A phenylalanine at the start of a helix, just past a proline-containing loop, marks one side of this largely hydrophobic site. The target is a KIX domain-containing protein from Diploscapter pachys, possibly a single domain of it, and the binder is a helical minibinder of 78 residues.

Target sequence: MDYDNEIEYVHQIFCDLYMYEFPNPEPSKFEFEKDWHDFIGDQTRSHMACRILVQIFPRPIFRATCDPRIKDLFRFVRHVERQIFEMADDLEDYFHLIDEKVGEIRENLHRNASLKKLKEELKIDIP

Starting binder: SREEIVRFVSEHFGLSAETVREFIDLAEELIRRAPTDEEGERAKRELRRVLDSRGIEISDEVLDLLMFVIAFRIDNHQ

All structures and binding effects here are computed, and only experiments could confirm them.

The starting binder lays helix 1 along the target's I13, L17 and Y20, while helix 4 reaches from the target's F14 and F62 to F22 and F74. Mutations always refer to the binder, and each is made on the best design so far.

Step 1 is F72L, and with it binding is expected to fall sharply relative to the starting design. The binder's F72, in helix 4, rests against the target's F22, T65, I70, K71 and F74. Leucine is smaller and not aromatic, which may cost support in this setting, but the variant has no reliable pose in which to check.

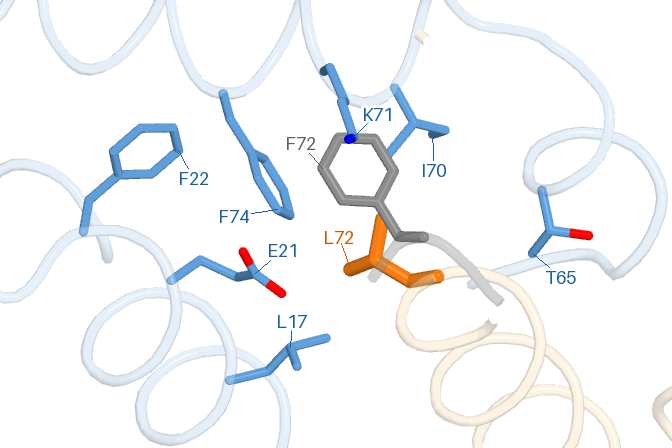
F72L near the target's F22, I70, K71 and F74, with the old side chain gray, the new one orange and target residues blue. The close-ups each come from a single predicted structure, whose polar contacts are dashed; the description keeps to bonds found in a majority of the models.

Step 2, E61D: a much worse binder, by prediction. The binder's E61, in helix 4, lies close to the like charge of the target's E6. Aspartate keeps that charge on a shorter side chain. The complex becomes uncertain, and the original contact does not explain so large a loss.

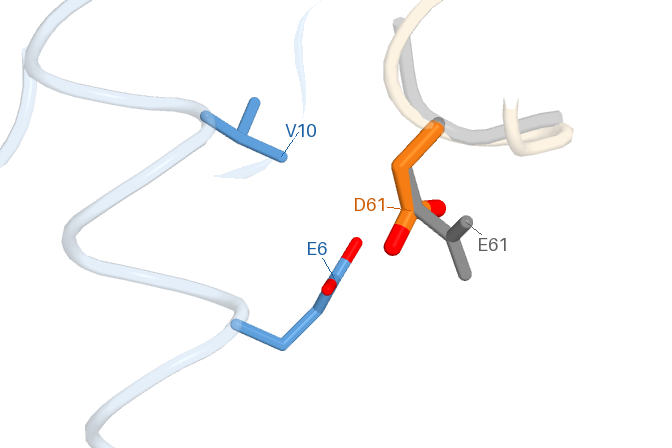
E61D, overlaid on the earlier pose, with the target's E6 and V10.

Step 3 sets D64Y against the starting design, and the predicted advantage lies heavily with the start. The binder's D64, also in helix 4, touches the target's I61. A bulky ring may be hard to fit beside that loop, though no dependable pose is available to show it.

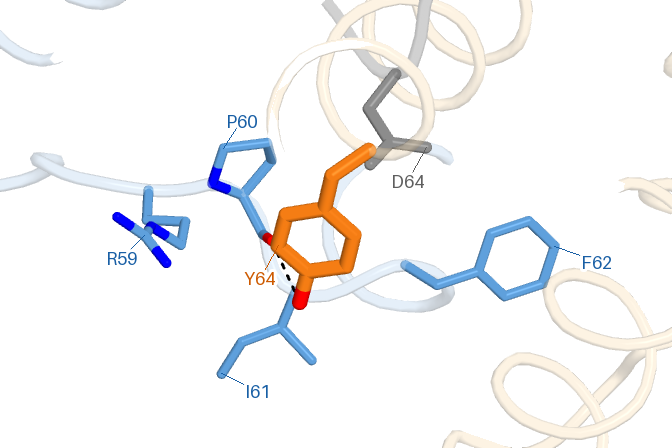
D64Y beside the target's R59, P60, I61 and F62.

In step 4, D64E, applied to the starting binder, yields a looser predicted complex. Glutamate keeps the charge next to the target's I61 and adds one methylene of reach. Its placement is unresolved in this variant, so contacts offer no explanation.

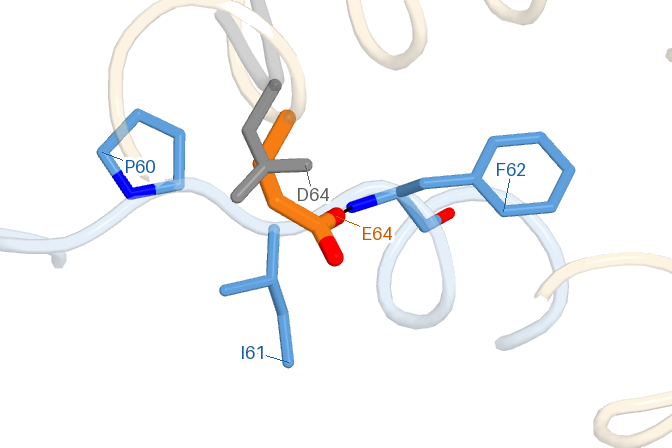
D64E beside the target's P60, I61 and F62.

Step 5 introduces F8H, and binding is expected to decrease. In helix 1, the binder's F8 covers the target's I13, D16, L17 and Y20. Histidine keeps only L17 and Y20, and the binder's H12 loses its hydrogen bond to the target's Y9. The smaller, more polar ring probably covers this patch less well.

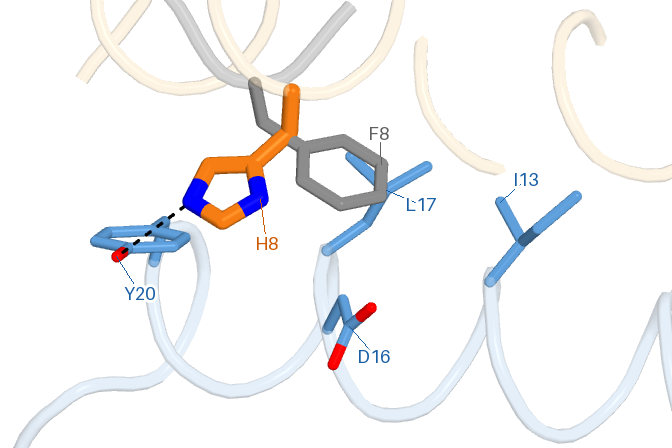
F8H with the target's I13, D16, L17 and Y20.

Step 6, L66A: a far weaker predicted binder. The binder's L66, in helix 4, only grazes the target's L17, and the alanine variant cannot be placed with confidence. So slight a contact hardly accounts for the loss, and the leucine may instead support the binder's own fold.

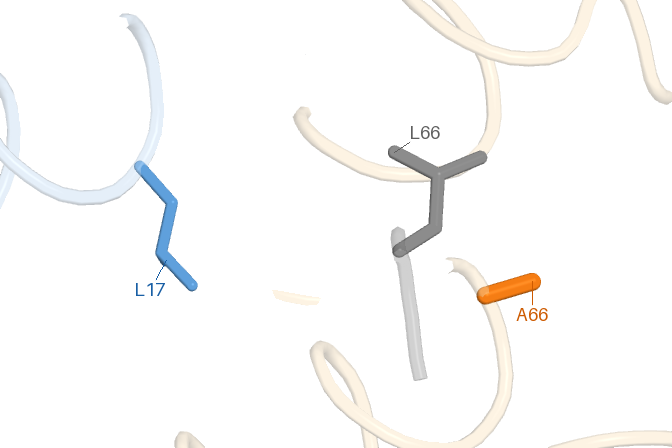
L66A near the target's L17.

Step 7 compares A71E with the starting design, which holds a large advantage in computed binding. The binder's A71, in helix 4, sits against the target's F62 and T65. The variant finds no convincing pose, plausibly because a long, charged side chain is a poor substitute for a methyl group in a close nonpolar contact.

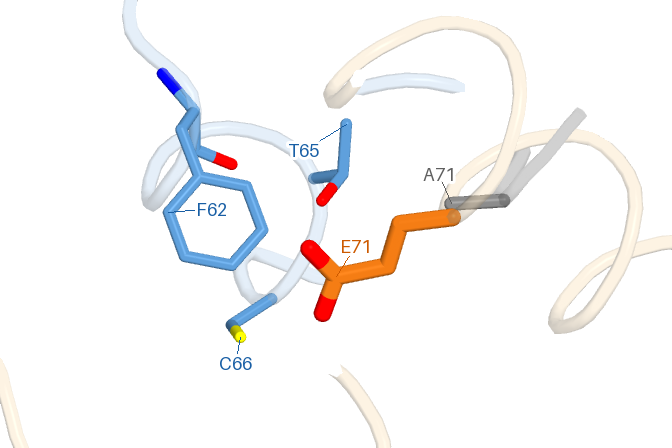
A71E with the target's F62, T65 and C66.

In step 8, F8Y yields a binder predicted to hold the target more tightly. Like phenylalanine, tyrosine lies against the target's D16, L17 and Y20. It gives up the contact with I13 but adds a hydrogen bond to D16. Taken with the histidine result, this suggests that the position suits a six-membered ring with a donor at its tip. F8Y is carried forward as the best design so far.

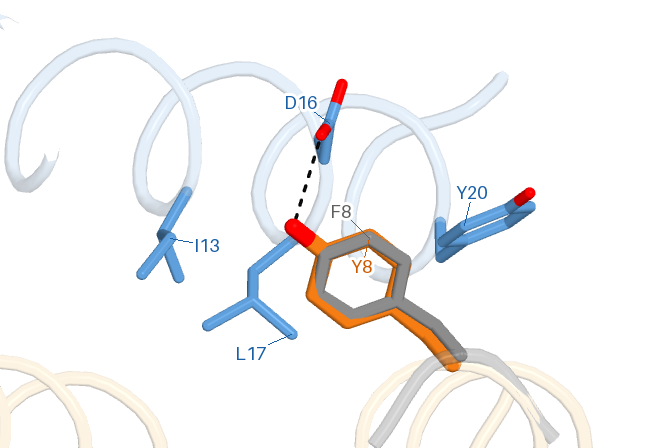
F8Y with the target's I13, D16, L17 and Y20.

With F68A in step 9, binding is expected to drop below that of the best design so far. The binder's F68, in the middle of helix 4, nestles among the target's F14, F57, P60, I61, F62, A64, T65 and F74. Alanine reaches only P60 and I61. The binder's V69 picks up the target's F14, but its V62 loses the target's Y9 and its L65 loses the target's L17. Leaving this hydrophobic pocket largely empty is the likely cost.

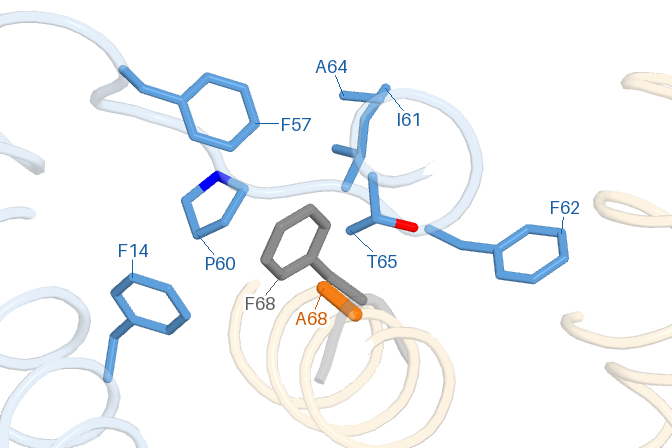
F68A among the target's F14, F57, P60, I61, F62 and T65.

Step 10, E61R: a much poorer binder in the prediction. Arginine could in principle turn repulsion from the target's E6 into attraction, yet no trustworthy pose emerges. Both keeping and reversing the charge have fared badly, so simple electrostatics does not explain the preference for glutamate.

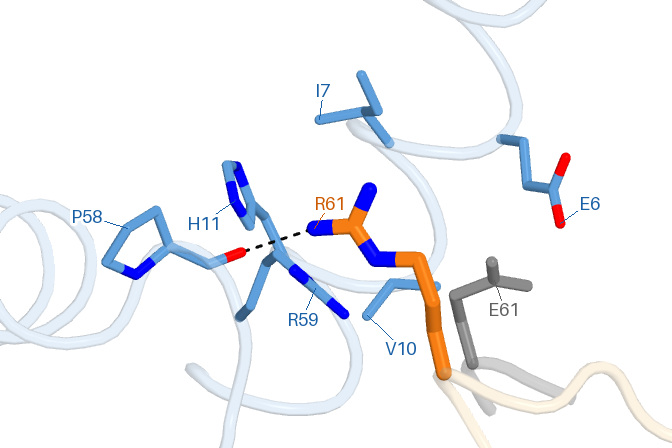
E61R near the target's E6, V10, H11 and R59.

Step 11 puts F13W against the best design so far, and predicted binding is roughly a tie. The binder's F13, in helix 1, just brushes the target's Y9 and I13. Tryptophan makes fuller contact with I13, while the binder's H12 loses its own contact there. The gain and loss may cancel, and the mutation is not kept.

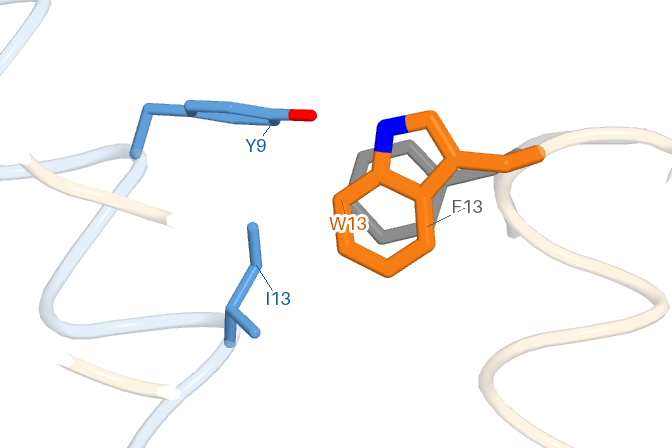
F13W with the target's Y9 and I13.

In step 12, S1F yields a far looser modelled complex. The binder's N-terminal S1 forms a backbone-to-backbone hydrogen bond with the target's Y20. That bond needs no particular side chain, but a large ring might disturb how the terminus lies. The variant's pose is too uncertain to tell.

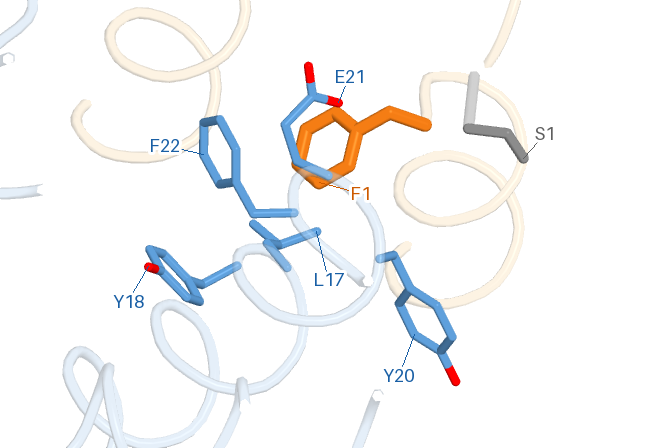
S1F, overlaid on the earlier pose, near the target's L17, Y20, E21 and F22.

Once L30S is made in step 13, binding is expected to decrease steeply. The binder's L30, in helix 2, has no consistent contact with the target, yet the serine variant lacks a credible binding pose. The effect is presumably indirect, perhaps through weaker packing between the binder's helices.

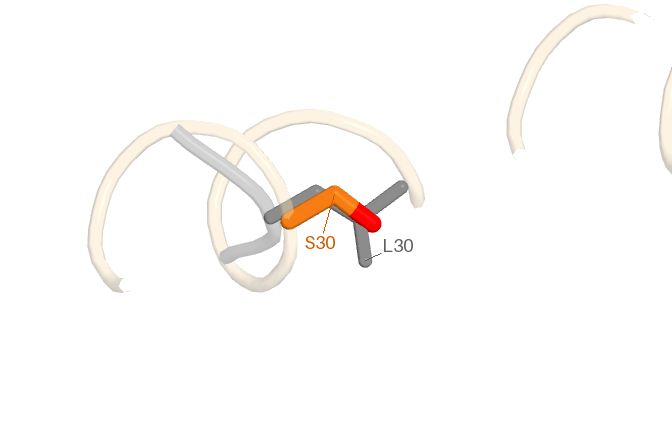
L30S, overlaid on the earlier pose, with no target residue close enough to be drawn.

Step 14, V62S: a much worse predicted binder. Near the start of helix 4, the binder's V62 leans on the target's Y9 and I13. Serine offers a small polar group to those large side chains, and the model no longer settles on a pose. Lost hydrophobic contact is a reasonable explanation.

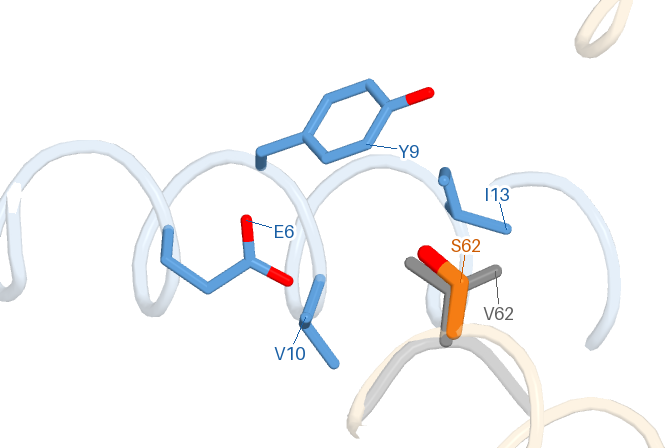
V62S, overlaid on the earlier pose, with the target's E6, Y9, V10 and I13.

Step 15 weighs P35L against the best design so far, and the two come out about even in computed binding. The binder's P35, in the loop after helix 2, hydrogen-bonds to the target's R63 through its backbone. Leucine retains that bond, which probably explains the tolerance. A new contact between the binder's A34 and the target's F62 brings no clear benefit, and proline stays.

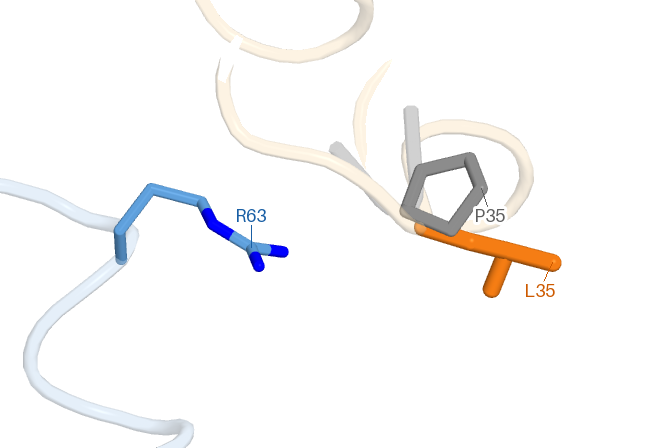
P35L with the target's R63.

In step 16, D64E, applied now to the F8Y binder, yields a tighter predicted complex. Glutamate keeps the contact with the target's I61 and adds a hydrogen bond to the backbone of the target's F62. The binder's V69 also gains the target's F14, while its F72 loses the target's T65. The extra reach may help, but the same mutation did worse in step 4, so its benefit seems to depend on Y8, perhaps through a steadier pose. F8Y/D64E becomes the best design so far.

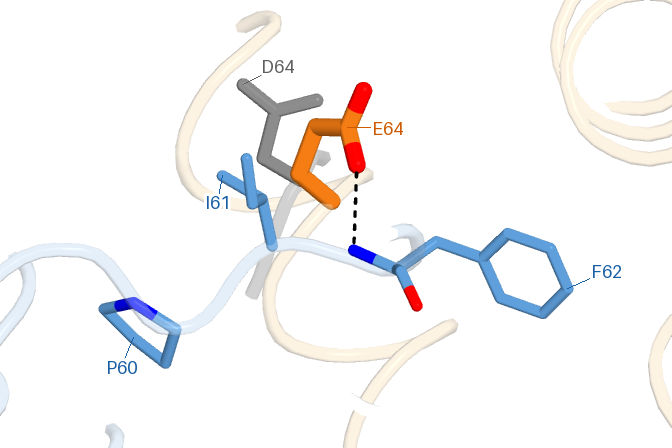
D64E in the F8Y binder, with the target's P60, I61 and F62.

When F72L is added to F8Y/D64E in step 17, binding is expected to increase. Leucine keeps the target's F22 and F74 but gives up I70 and K71. The binder's D75 now forms a salt bridge with the target's K71, and its N76 hydrogen-bonds to the target's E21 and touches F22. Further back, the binder's V62 loses the target's I13 and its L65 loses the target's L17. The smaller side chain may let the end of helix 4 settle closer. Given the large loss in step 1, this apparently requires one or both of the earlier mutations. F72L is kept.

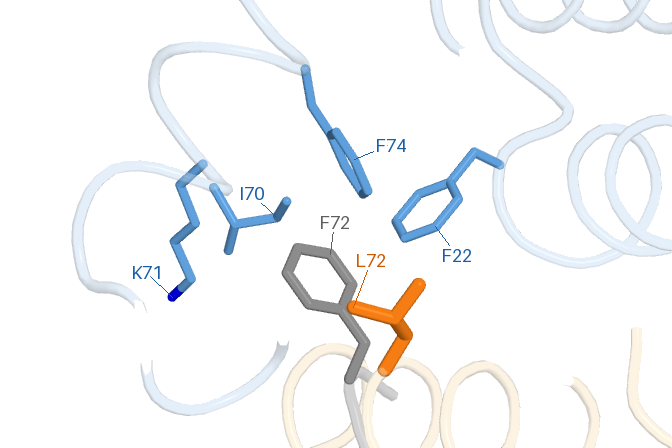
F72L in the F8Y/D64E binder, with the target's F22, I70, K71 and F74.

The best design overall is F8Y/D64E/F72L, with a confidently modelled interface and predicted binding far better than at the start.

Final binder: SREEIVRYVSEHFGLSAETVREFIDLAEELIRRAPTDEEGERAKRELRRVLDSRGIEISDEVLELLMFVIALRIDNHQ

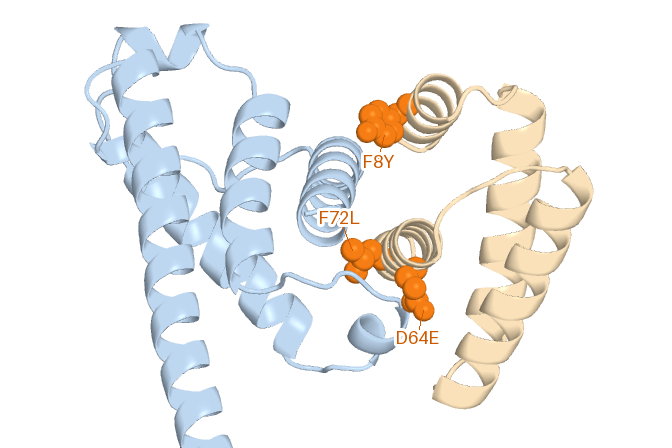
The final complex, with the target pale blue, the binder pale orange and the side chains that differ from the start as orange spheres.

The predictions favor a binder whose helix 4 presents a hydrophobic face to this target. They call for a large ring at binder position 68, in the pocket lined by the target's F14, F57 and F74, with valine at 62 against the target's Y9 and alanine at 71 against the target's F62 and T65. The binder's L65 and M67 extend that face, though neither was varied. On helix 1, tyrosine is preferred at position 8, where it covers the target's L17 and Y20 and bonds to D16.

Polar contacts ring this core in the final model, pairing the binder's D37, R73 and D75 with the target's R63, E21 and K71, respectively. Glutamate at binder position 64 and leucine at 72 are favored only in combination with the mutations that preceded them, so neither should be transferred alone.

The predictions argue against shrinking the binder's F68, placing the tested polar residues at 62 or 71, putting histidine at 8, and adding bulky rings at 1 or 64. They also favor keeping the binder's L30, E61 and L66, whose importance is not evident from their contacts with the target.